A nanobody against a lipoyl-binding domain-containing protein

The starting design was a 114-residue nanobody that sat against its target, a lipoyl-binding domain-containing protein, using CDR2, CDR3 and one face of its framework. All structures and binding effects described here were computed, and none was measured in a laboratory.

Target: MKLEGGQMELRDIKELMKVLKKEEMHEIKVRYGKVKLTIKNSEEPHVENIRTEIKAEKKEEQKIDTVKEEVVKSQNVGEIKLANLEKGMPVHKGMKLGKITTIGVETDVKSPVDGVLKEILVSDQAAVDFAKPLFIIEVL

Starting nanobody: QVQLVESGGGLVQAEGSLRLSCLVSGDLFSGYVMGWYRQAPGKQREFVARINDQGSKSYADSVRGRFTISKDNSKKTLYLQMGSLQPEDTAVYYCRLIAYNDYWGQGTQVTVSS

The two are predicted to dock like this:
């Protein structure tokens, strides 16, 4: 079974399960991009088990494959006003990087980590929506 | 559905050159931040080069002056031109697209022999 060509579908998982049973294997691990799947030979394989193991394996991969960068994304819809920032400056957890104004309500955008401000991905006064990338911070 | 596919890796002698390509399939191509990262054996994945949605480019200090990031929106392809390659550049190179989701390719191996 090949995972090339785009997306992981339920059909692909079923084919892996057939291979697992046909070859009398106890376990198949498959990596597709950042997603790892572990499928175990059991009388009761469930989709929930697959999802649980995916989350567990993603945690384990952080020790080897994680990049030391944090992408700060907007948690609000509105207009961002940047603090006085320079690329390359040190930042600390909780440091205000800007604020987002939504119809008279302001919400601070703060660094989630200690590190170095590597990128400013938006212009001052830009419109932002939920999950828009705002900053990249190199984690110390 | 977005997929990133790297190509162009291989074995090259020190001081040689390679060009990596990253083809982006799906509806995401222009208007997003893209970059190249690399992971040497036993090390954490590290930043190499990035190009933002305005075309501004950033490089790691270790590659500045030797590598050039670029992209071709009509071909939906990100490039990394690597020159003056050294054994320390040996790594798996990954393409990254930073949108509302974070997308990575599967990587392409670059090996630089002395």
């Amino acid at each position: 079974m090949k995972l090339e060509g785009g997306q992981m579908e339920l059909r692909d998982i079923k084919e892996l399960m057939k291979v697992l049973k046909k070859e009398e294997m106890h376990e198949i691990k498959v990596r597709y991009g950042k997603v790892k799947l572990t499928i175990k030979n059991s009388e009761e394989p469930h989709v929930e088990n697959i999802r649980t193991e995916i989350k567990a394996e993603k945690k384990e991969e952080q020790k080897i494959d994680t990049v030391k960068e944090e992408v700060v994304k907007s948690q609000n819809v509105g207009e961002i006003k940047l603090a006085n920032l320079e690329k390359g400056m040190p930042v600390h957890k909780g440091m205000k990087l800007g604020k987002i104004t939504t119809i008279g309500v302001e919400t601070d955008v703060k660094s989630p980590v200690d590190g170095v401000l590597k990128e400013i991905l938006v212009s001052d006064q830009a419109a932002v929506d939920f999950a828009k990338p705002l900053f990249i911070i190199e984690v110390l | 559905q977005v997929q990133l596919v790297e190509s162009g890796g291989g074995l090259v002698q020190a001081e040689g050159s390679l060009r990596l390509s990253c083809l982006v399939s799906g509806d995401l191509f222009s208007g997003y931040v893209m970059g190249w990262y690399r992971q040497a054996p036993g090390k954490q994945r590290e930043f190499v080069a990035r190009i933002n949605d305005q075309g501004s480019k950033s490089y790691a200090d270790s590659v500045r002056g030797r590598f050039t990031i670029s992209k071709d929106n009509s071909k939906k392809t990100l490039y990394l031109q690597m020159g003056s390659l050294q054994p320390e550049d040996t790594a798996v190179y990954y393409c990254r697209l930073i949108a509302y989701n974070d997308y990575w390719g599967q990587g392409t191996q670059v090996t630089v022999s002395s």

Numbering runs sequentially along each chain, without an antibody scheme. The binder's framework residues Y37, Q39, Q44, R45 and W104 lay along the target from D65 to E69. In CDR2, R50 formed salt bridges with target E69 and E119, and S58 hydrogen-bonded to E119. In CDR3, R96 also paired with E69, I98 rested against target V71 and P133, and Y100 reached K73 and the loop from D129 to K132. Each round edited the best design so far and was compared with it.

The first round tried R50K. Besides bridging the two target glutamates, the arginine lay against E119 and I136. The edit made predicted binding much weaker, and the variant could not be placed reliably on the target. Lysine keeps the charge, so the likely loss was arginine's reach and its broad guanidinium group, which can engage two carboxylates at once.

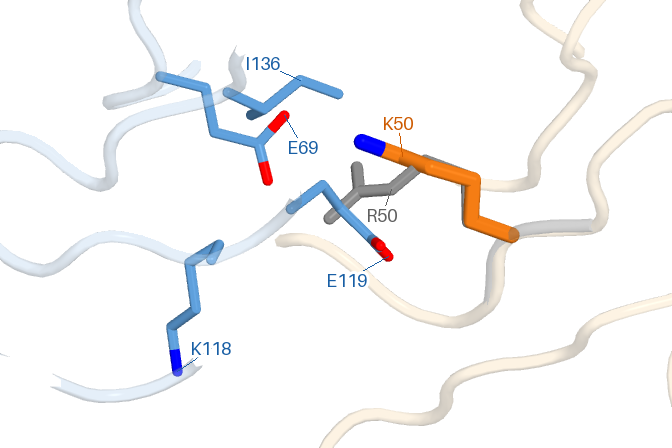
R50K laid onto the earlier pose, with the old side chain gray, the new one orange and target E69, K118, E119 and I136 blue. Dashes in these pictures mark polar contacts in a single prediction; the text follows the consensus of the predictions, so the two can differ.

Round two altered the binder by V33L+R50Y+R96Y. V33, in CDR1, only grazed target L121, while the two arginines supplied the salt bridges to E69 and E119. The modelled grip was greatly loosened, leaving no trustworthy pose. Removing both positive charges from an acidic patch was a plausible cause, though the three effects could not be separated.

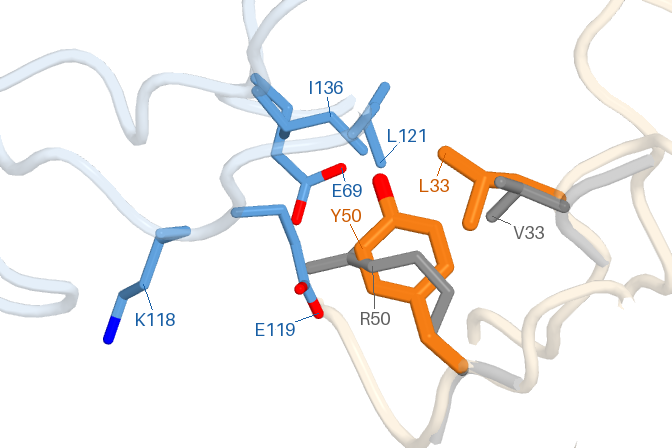
R50Y and V33L laid onto the earlier pose, near target E69, E119, L121 and I136.

Next came R50I+Y100K+N101Y. R50 held the glutamates, and N101 brushed target K73. Y100 hydrogen-bonded to K73 through the backbone, made another hydrogen bond to D129, and lay against D129, A131 and K132. As a result of these edits, much of the predicted affinity was lost, and no dependable pose emerged. Isoleucine cannot form salt bridges, and a lysine near target K73 and K132 may have added repulsion.

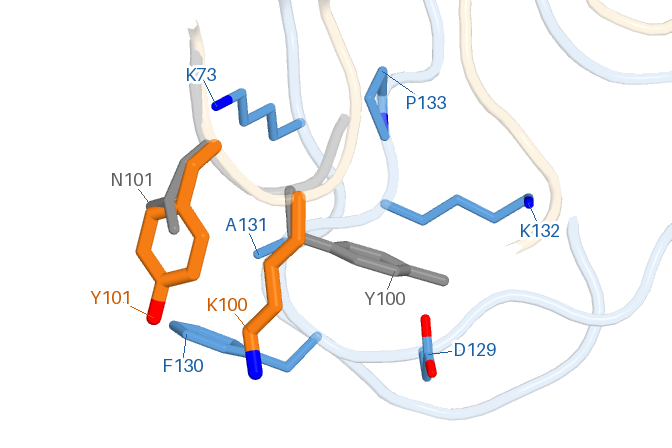
Y100K and N101Y laid onto the earlier pose, beside target K73 and residues D129 to P133.

Round four made R50Y alone, replacing the arginine between target E69 and E119. This made computed binding far weaker, again without a settled pose. Tyrosine offers bulk and a hydrogen bond but no charge, which apparently did not satisfy two carboxylates. This edit alone would have sufficed to sink round two.

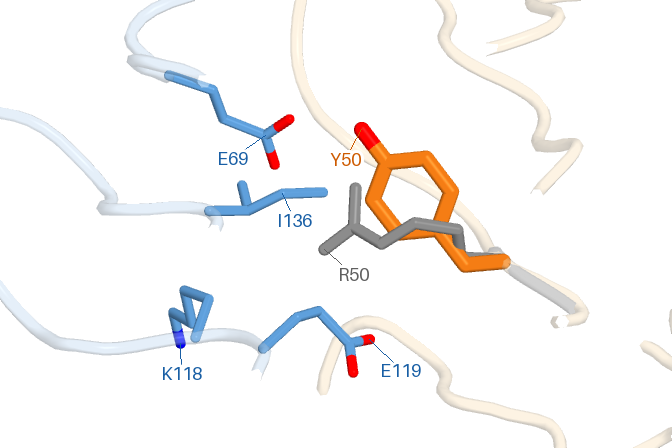
R50Y laid onto the earlier pose, among target E69, K118, E119 and I136.

In round five the binder received V33E+R50N+Y100V, changing the light touch on target L121, the double salt bridge and the ring against the D129 loop. Its predicted hold was sharply loosened, and its position became uncertain. Asparagine is short and neutral, valine lacks tyrosine's polar tip, and glutamate brought more acid toward an acidic site. Any of these could have contributed.

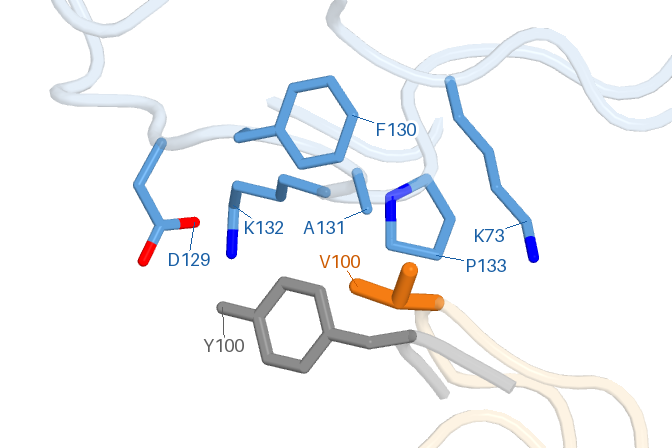
Y100V laid onto the earlier pose, beside target K73 and residues D129 to P133.

Round six tried Y100H, at the tyrosine that bonded to target K73 and D129 and leaned on A131 and K132. Predicted affinity was gained, and this became the best design so far. Histidine kept all of those contacts, as a ring able to donate a hydrogen bond might. The pose shifted, and binder Q39 lost its hydrogen bond to target D65. The contacts did not explain the gain.

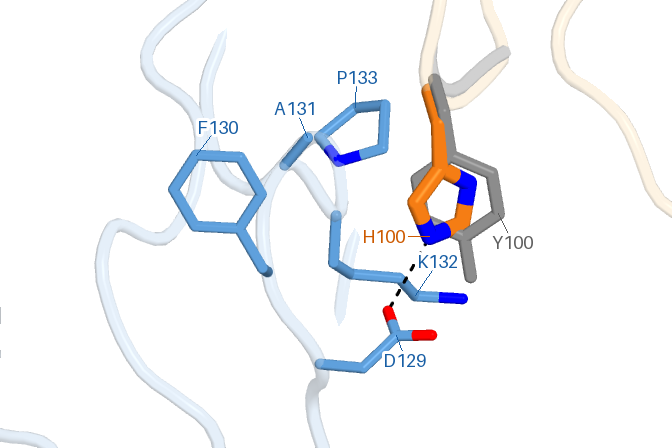
Y100H beside target residues D129 to P133.

Round seven made N52L in CDR2, where the asparagine had no consistent contact with the target. The edit made modelled binding stronger and was carried forward with H100. The leucine lightly touched target E119 and L121. A nonpolar side chain probably suited the neighbourhood of L121 better than an amide, although the contact was marginal.

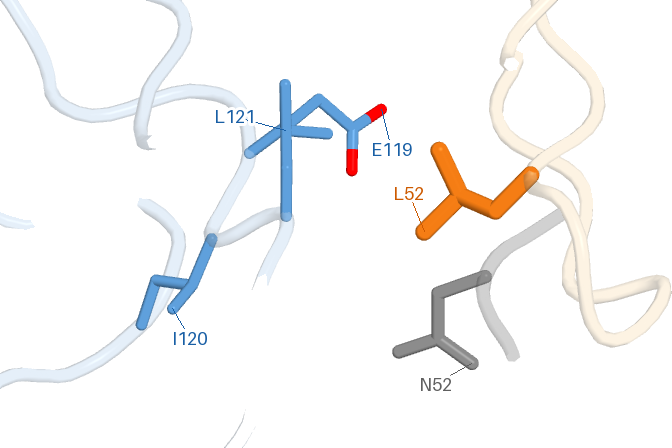
N52L near target E119, I120 and L121.

Round eight altered CDR3 by R96H+A99F+H100N. R96 paired with target E69, A99 skimmed K73, A131 and P133, and H100 held K73 and the D129 loop. The computed grip was greatly loosened, with no credible placement. Histidine is shorter than arginine and mostly neutral, phenylalanine may have crowded the alanine's space, and asparagine gave up the ring. No one edit could be singled out.

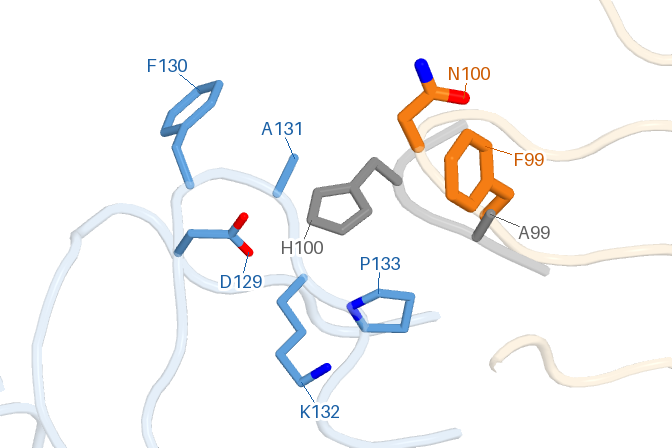
H100N and A99F laid onto the earlier pose, against target residues D129 to P133.

Round nine tried D102S, at a CDR3 aspartate that just reached target K73. As a result, predicted affinity was lost, though less severely than in round eight. The serine made no lasting contact, the pose shifted, and binder H100 came away from target K132. The negative charge near K73 may have helped position CDR3.

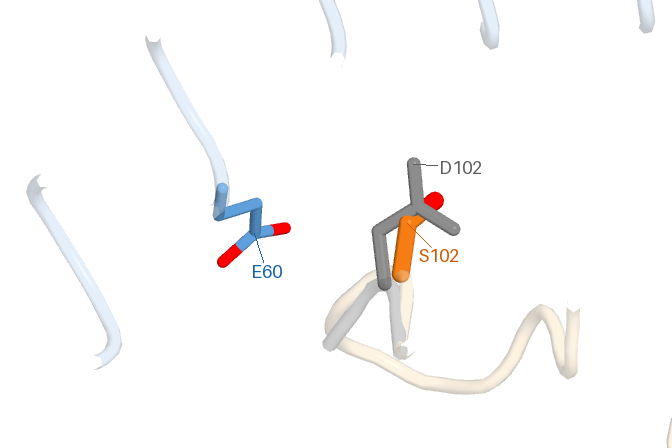
D102S with the old binder laid onto the new pose, and target E60 drawn.

Round ten made R96A, removing one of the salt bridges to target E69. This made predicted binding much weaker. Alanine did not engage the target, and in the shifted pose binder W104 left target V67. Binder F47 now met E69, while A99 gained a backbone hydrogen bond and D102 a salt bridge, both with K73. These additions evidently could not make up for what went with the arginine.

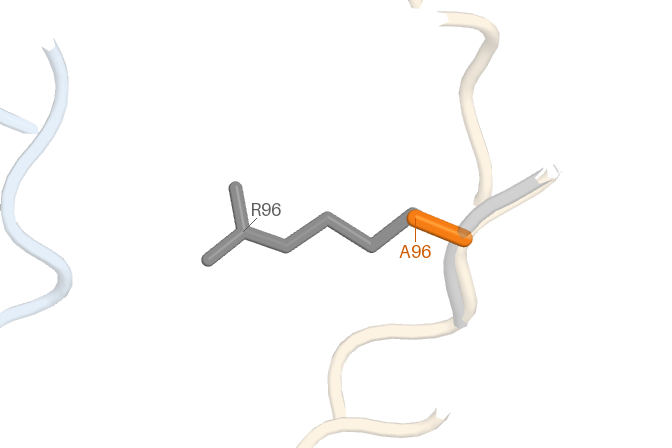
R96A with the old binder laid onto the new pose, and no target residue close enough to draw.

In round eleven the binder, now carrying L52 and H100, was altered by R50K. The arginine still bridged target E69 and E119 and touched I136. The modelled grip was again greatly loosened, and no reliable pose was found. The edits kept so far had apparently not relieved the need for arginine's geometry.

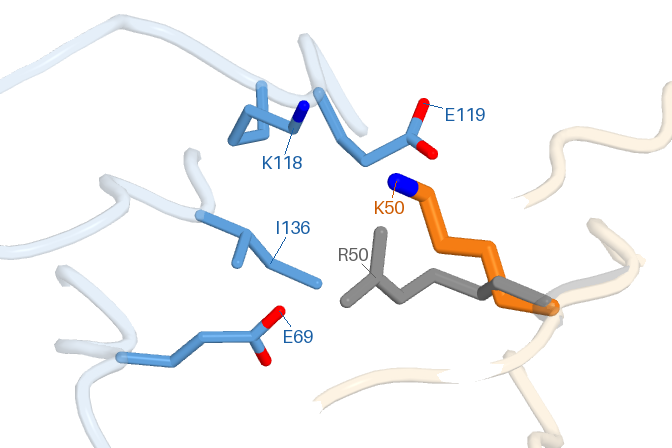
R50K laid onto the earlier pose, among target E69, K118, E119 and I136.

Round twelve tried N101Y alone, where the asparagine had glancing contact with target K73. Predicted affinity was neither appreciably gained nor lost, and the edit was not kept. Tyrosine touched K73 just as lightly, suggesting a peripheral position with room for a ring but little use for one.

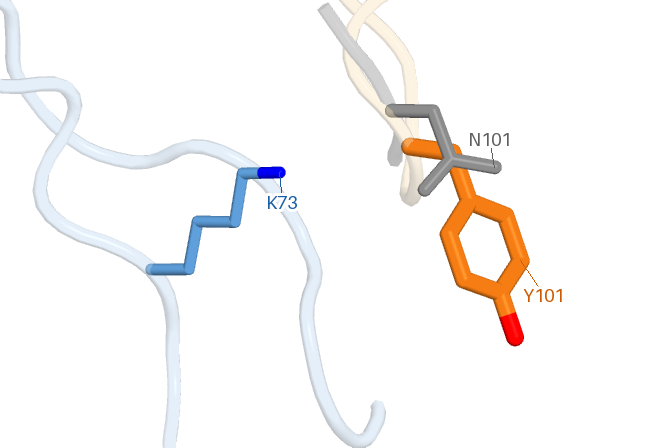
N101Y beside target K73.

Round thirteen combined S58N+A99V+H100L. S58 hydrogen-bonded to target E119, A99 lay lightly by K73, A131 and P133, and H100 bonded to K73 and D129. The edits made computed binding far weaker and left the pose in doubt. Leucine's side chain cannot hydrogen-bond to D129, and the larger residues at 58 and 99 may have fitted poorly, but the causes stayed entangled.

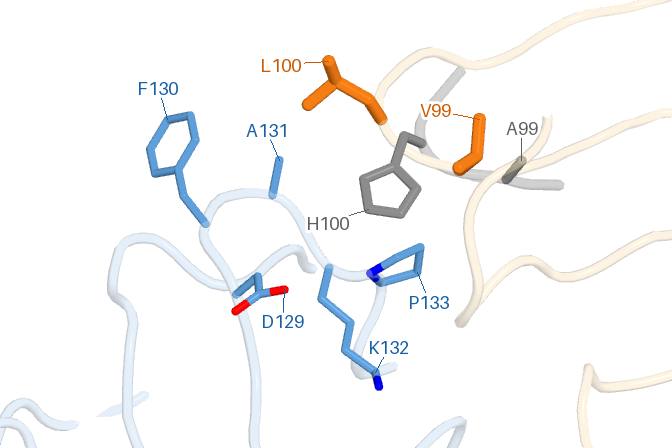
H100L and A99V against target residues D129 to P133.

Round fourteen altered the binder by F29P+M34L+H100Y. Neither F29 nor M34, both in CDR1, had a persistent target contact, while H100 bonded to K73 and D129 and lay along that loop. The predicted grip was tightened, and all three edits were carried forward. The restored tyrosine kept the histidine's contacts and added target F130. The pose shifted, binder V33 and L52 settled against target L121, and A99 gained a backbone hydrogen bond to K73. P29 and L34 stayed out of the interface, so any effect was presumably through CDR1's shape. Since histidine had earlier beaten tyrosine, the preference at 100 may depend on context, or the CDR1 edits may have carried the gain.

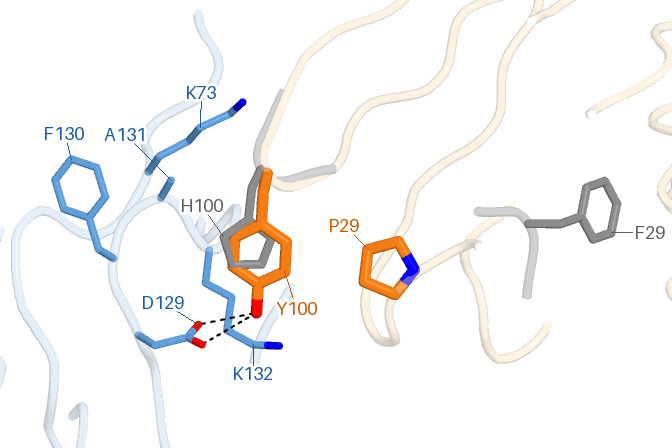
H100Y and F29P with the old binder laid onto the new pose, and target K73 and D129 to K132 drawn.

Round fifteen made S58R+R96L+A99S. S58 bonded to target E119, R96 paired with E69, and A99 held K73 through the backbone. Much predicted affinity was lost as a result. The binder took a different pose, with R58 against E69 and forming salt bridges to it and to target E138. S99 kept the backbone bond, but L96 found no stable partner. As with R96A, new salt bridging elsewhere seemed unable to replace R96, though the other edits may also have hurt.

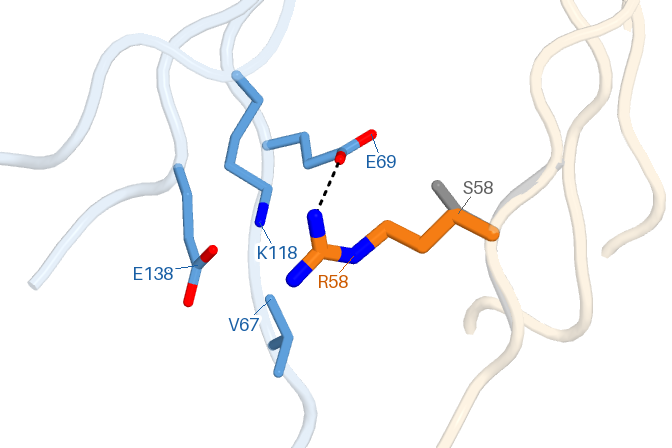
S58R with the old binder laid onto the new pose, near target V67, E69, K118 and E138.

Round sixteen tried R50L, at the arginine spanning target E69 and E119 and resting on I136. It made modelled binding much weaker, and the variant had no convincing pose. Leucine might suit I136, but it would leave both glutamates without this partner, so nonpolar contact alone seemed insufficient.

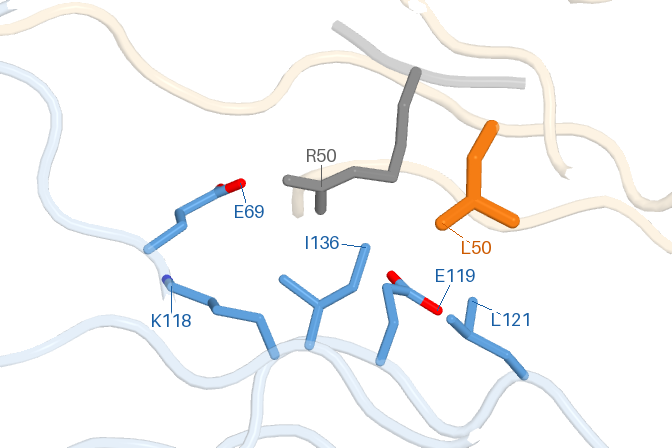
R50L among target E69, K118, E119, L121 and I136.

In round seventeen the binder was altered by I98R, where isoleucine nestled against target V71 and P133. Its predicted grip was greatly loosened, and it could not be positioned with any assurance. A long, charged side chain was probably ill suited to this small hydrophobic patch, especially with target K73 nearby.

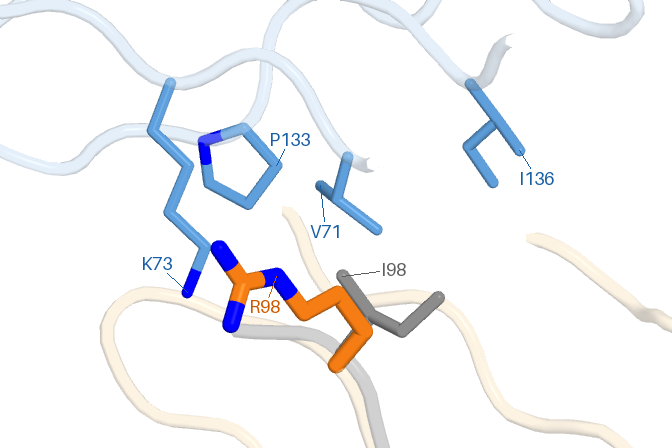
I98R laid onto the earlier pose, near target V71, K73, P133 and I136.

Round eighteen made S58R alone, replacing the serine hydrogen-bonded to target E119. Computed affinity fell steeply as a result. In a shifted pose, the arginine lay against E119 and formed a salt bridge with it, but also came close to the like charge of target K87. Repulsion and added bulk may have outweighed the new bridge.

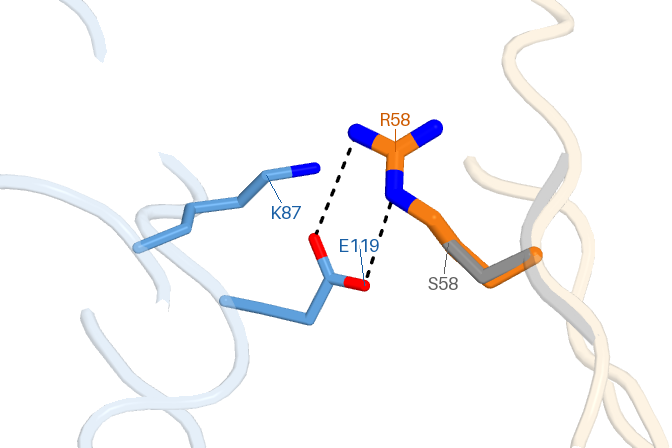
S58R with the old binder laid onto the new pose, near target K87 and E119.

The best design overall was that of round fourteen, predicted to bind far better than the start, with a confidently modelled interface. With position 100 back to tyrosine, it differed from the start by F29P+M34L+N52L.

Final nanobody: QVQLVESGGGLVQAEGSLRLSCLVSGDLPSGYVLGWYRQAPGKQREFVARILDQGSKSYADSVRGRFTISKDNSKKTLYLQMGSLQPEDTAVYYCRLIAYNDYWGQGTQVTVSS

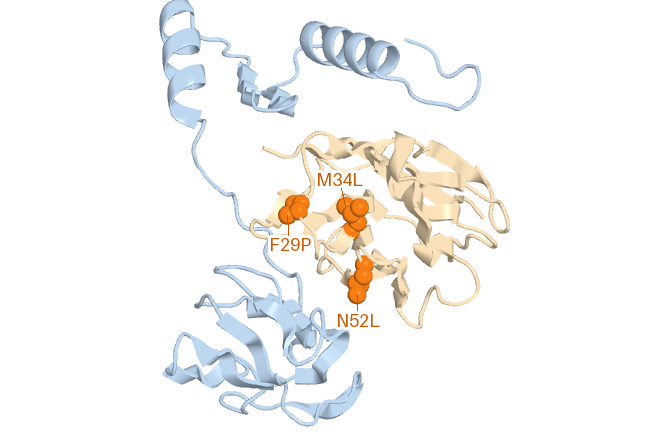
The final complex, with the target pale blue, the binder pale orange and the side chains that differ from the start as orange spheres.

For this target, the predictions favored arginines at binder positions 50 and 96, facing the acidic patch of E69 and E119. Position 98 was best left hydrophobic against V71 and P133, and position 100 suited a hydrogen-bonding ring, tyrosine or histidine, on the D129 loop. The models also preferred a small serine at 58 for E119, aspartate at 102 near K73, and leucine at 52, which joined V33 against L121. Framework Y37, Q44, R45 and W104 covered target V67 to E69 but were never varied. The predictions argued against replacing either arginine, even with lysine at 50, against removing the charge at 102, and against adding arginine at 58 or 98.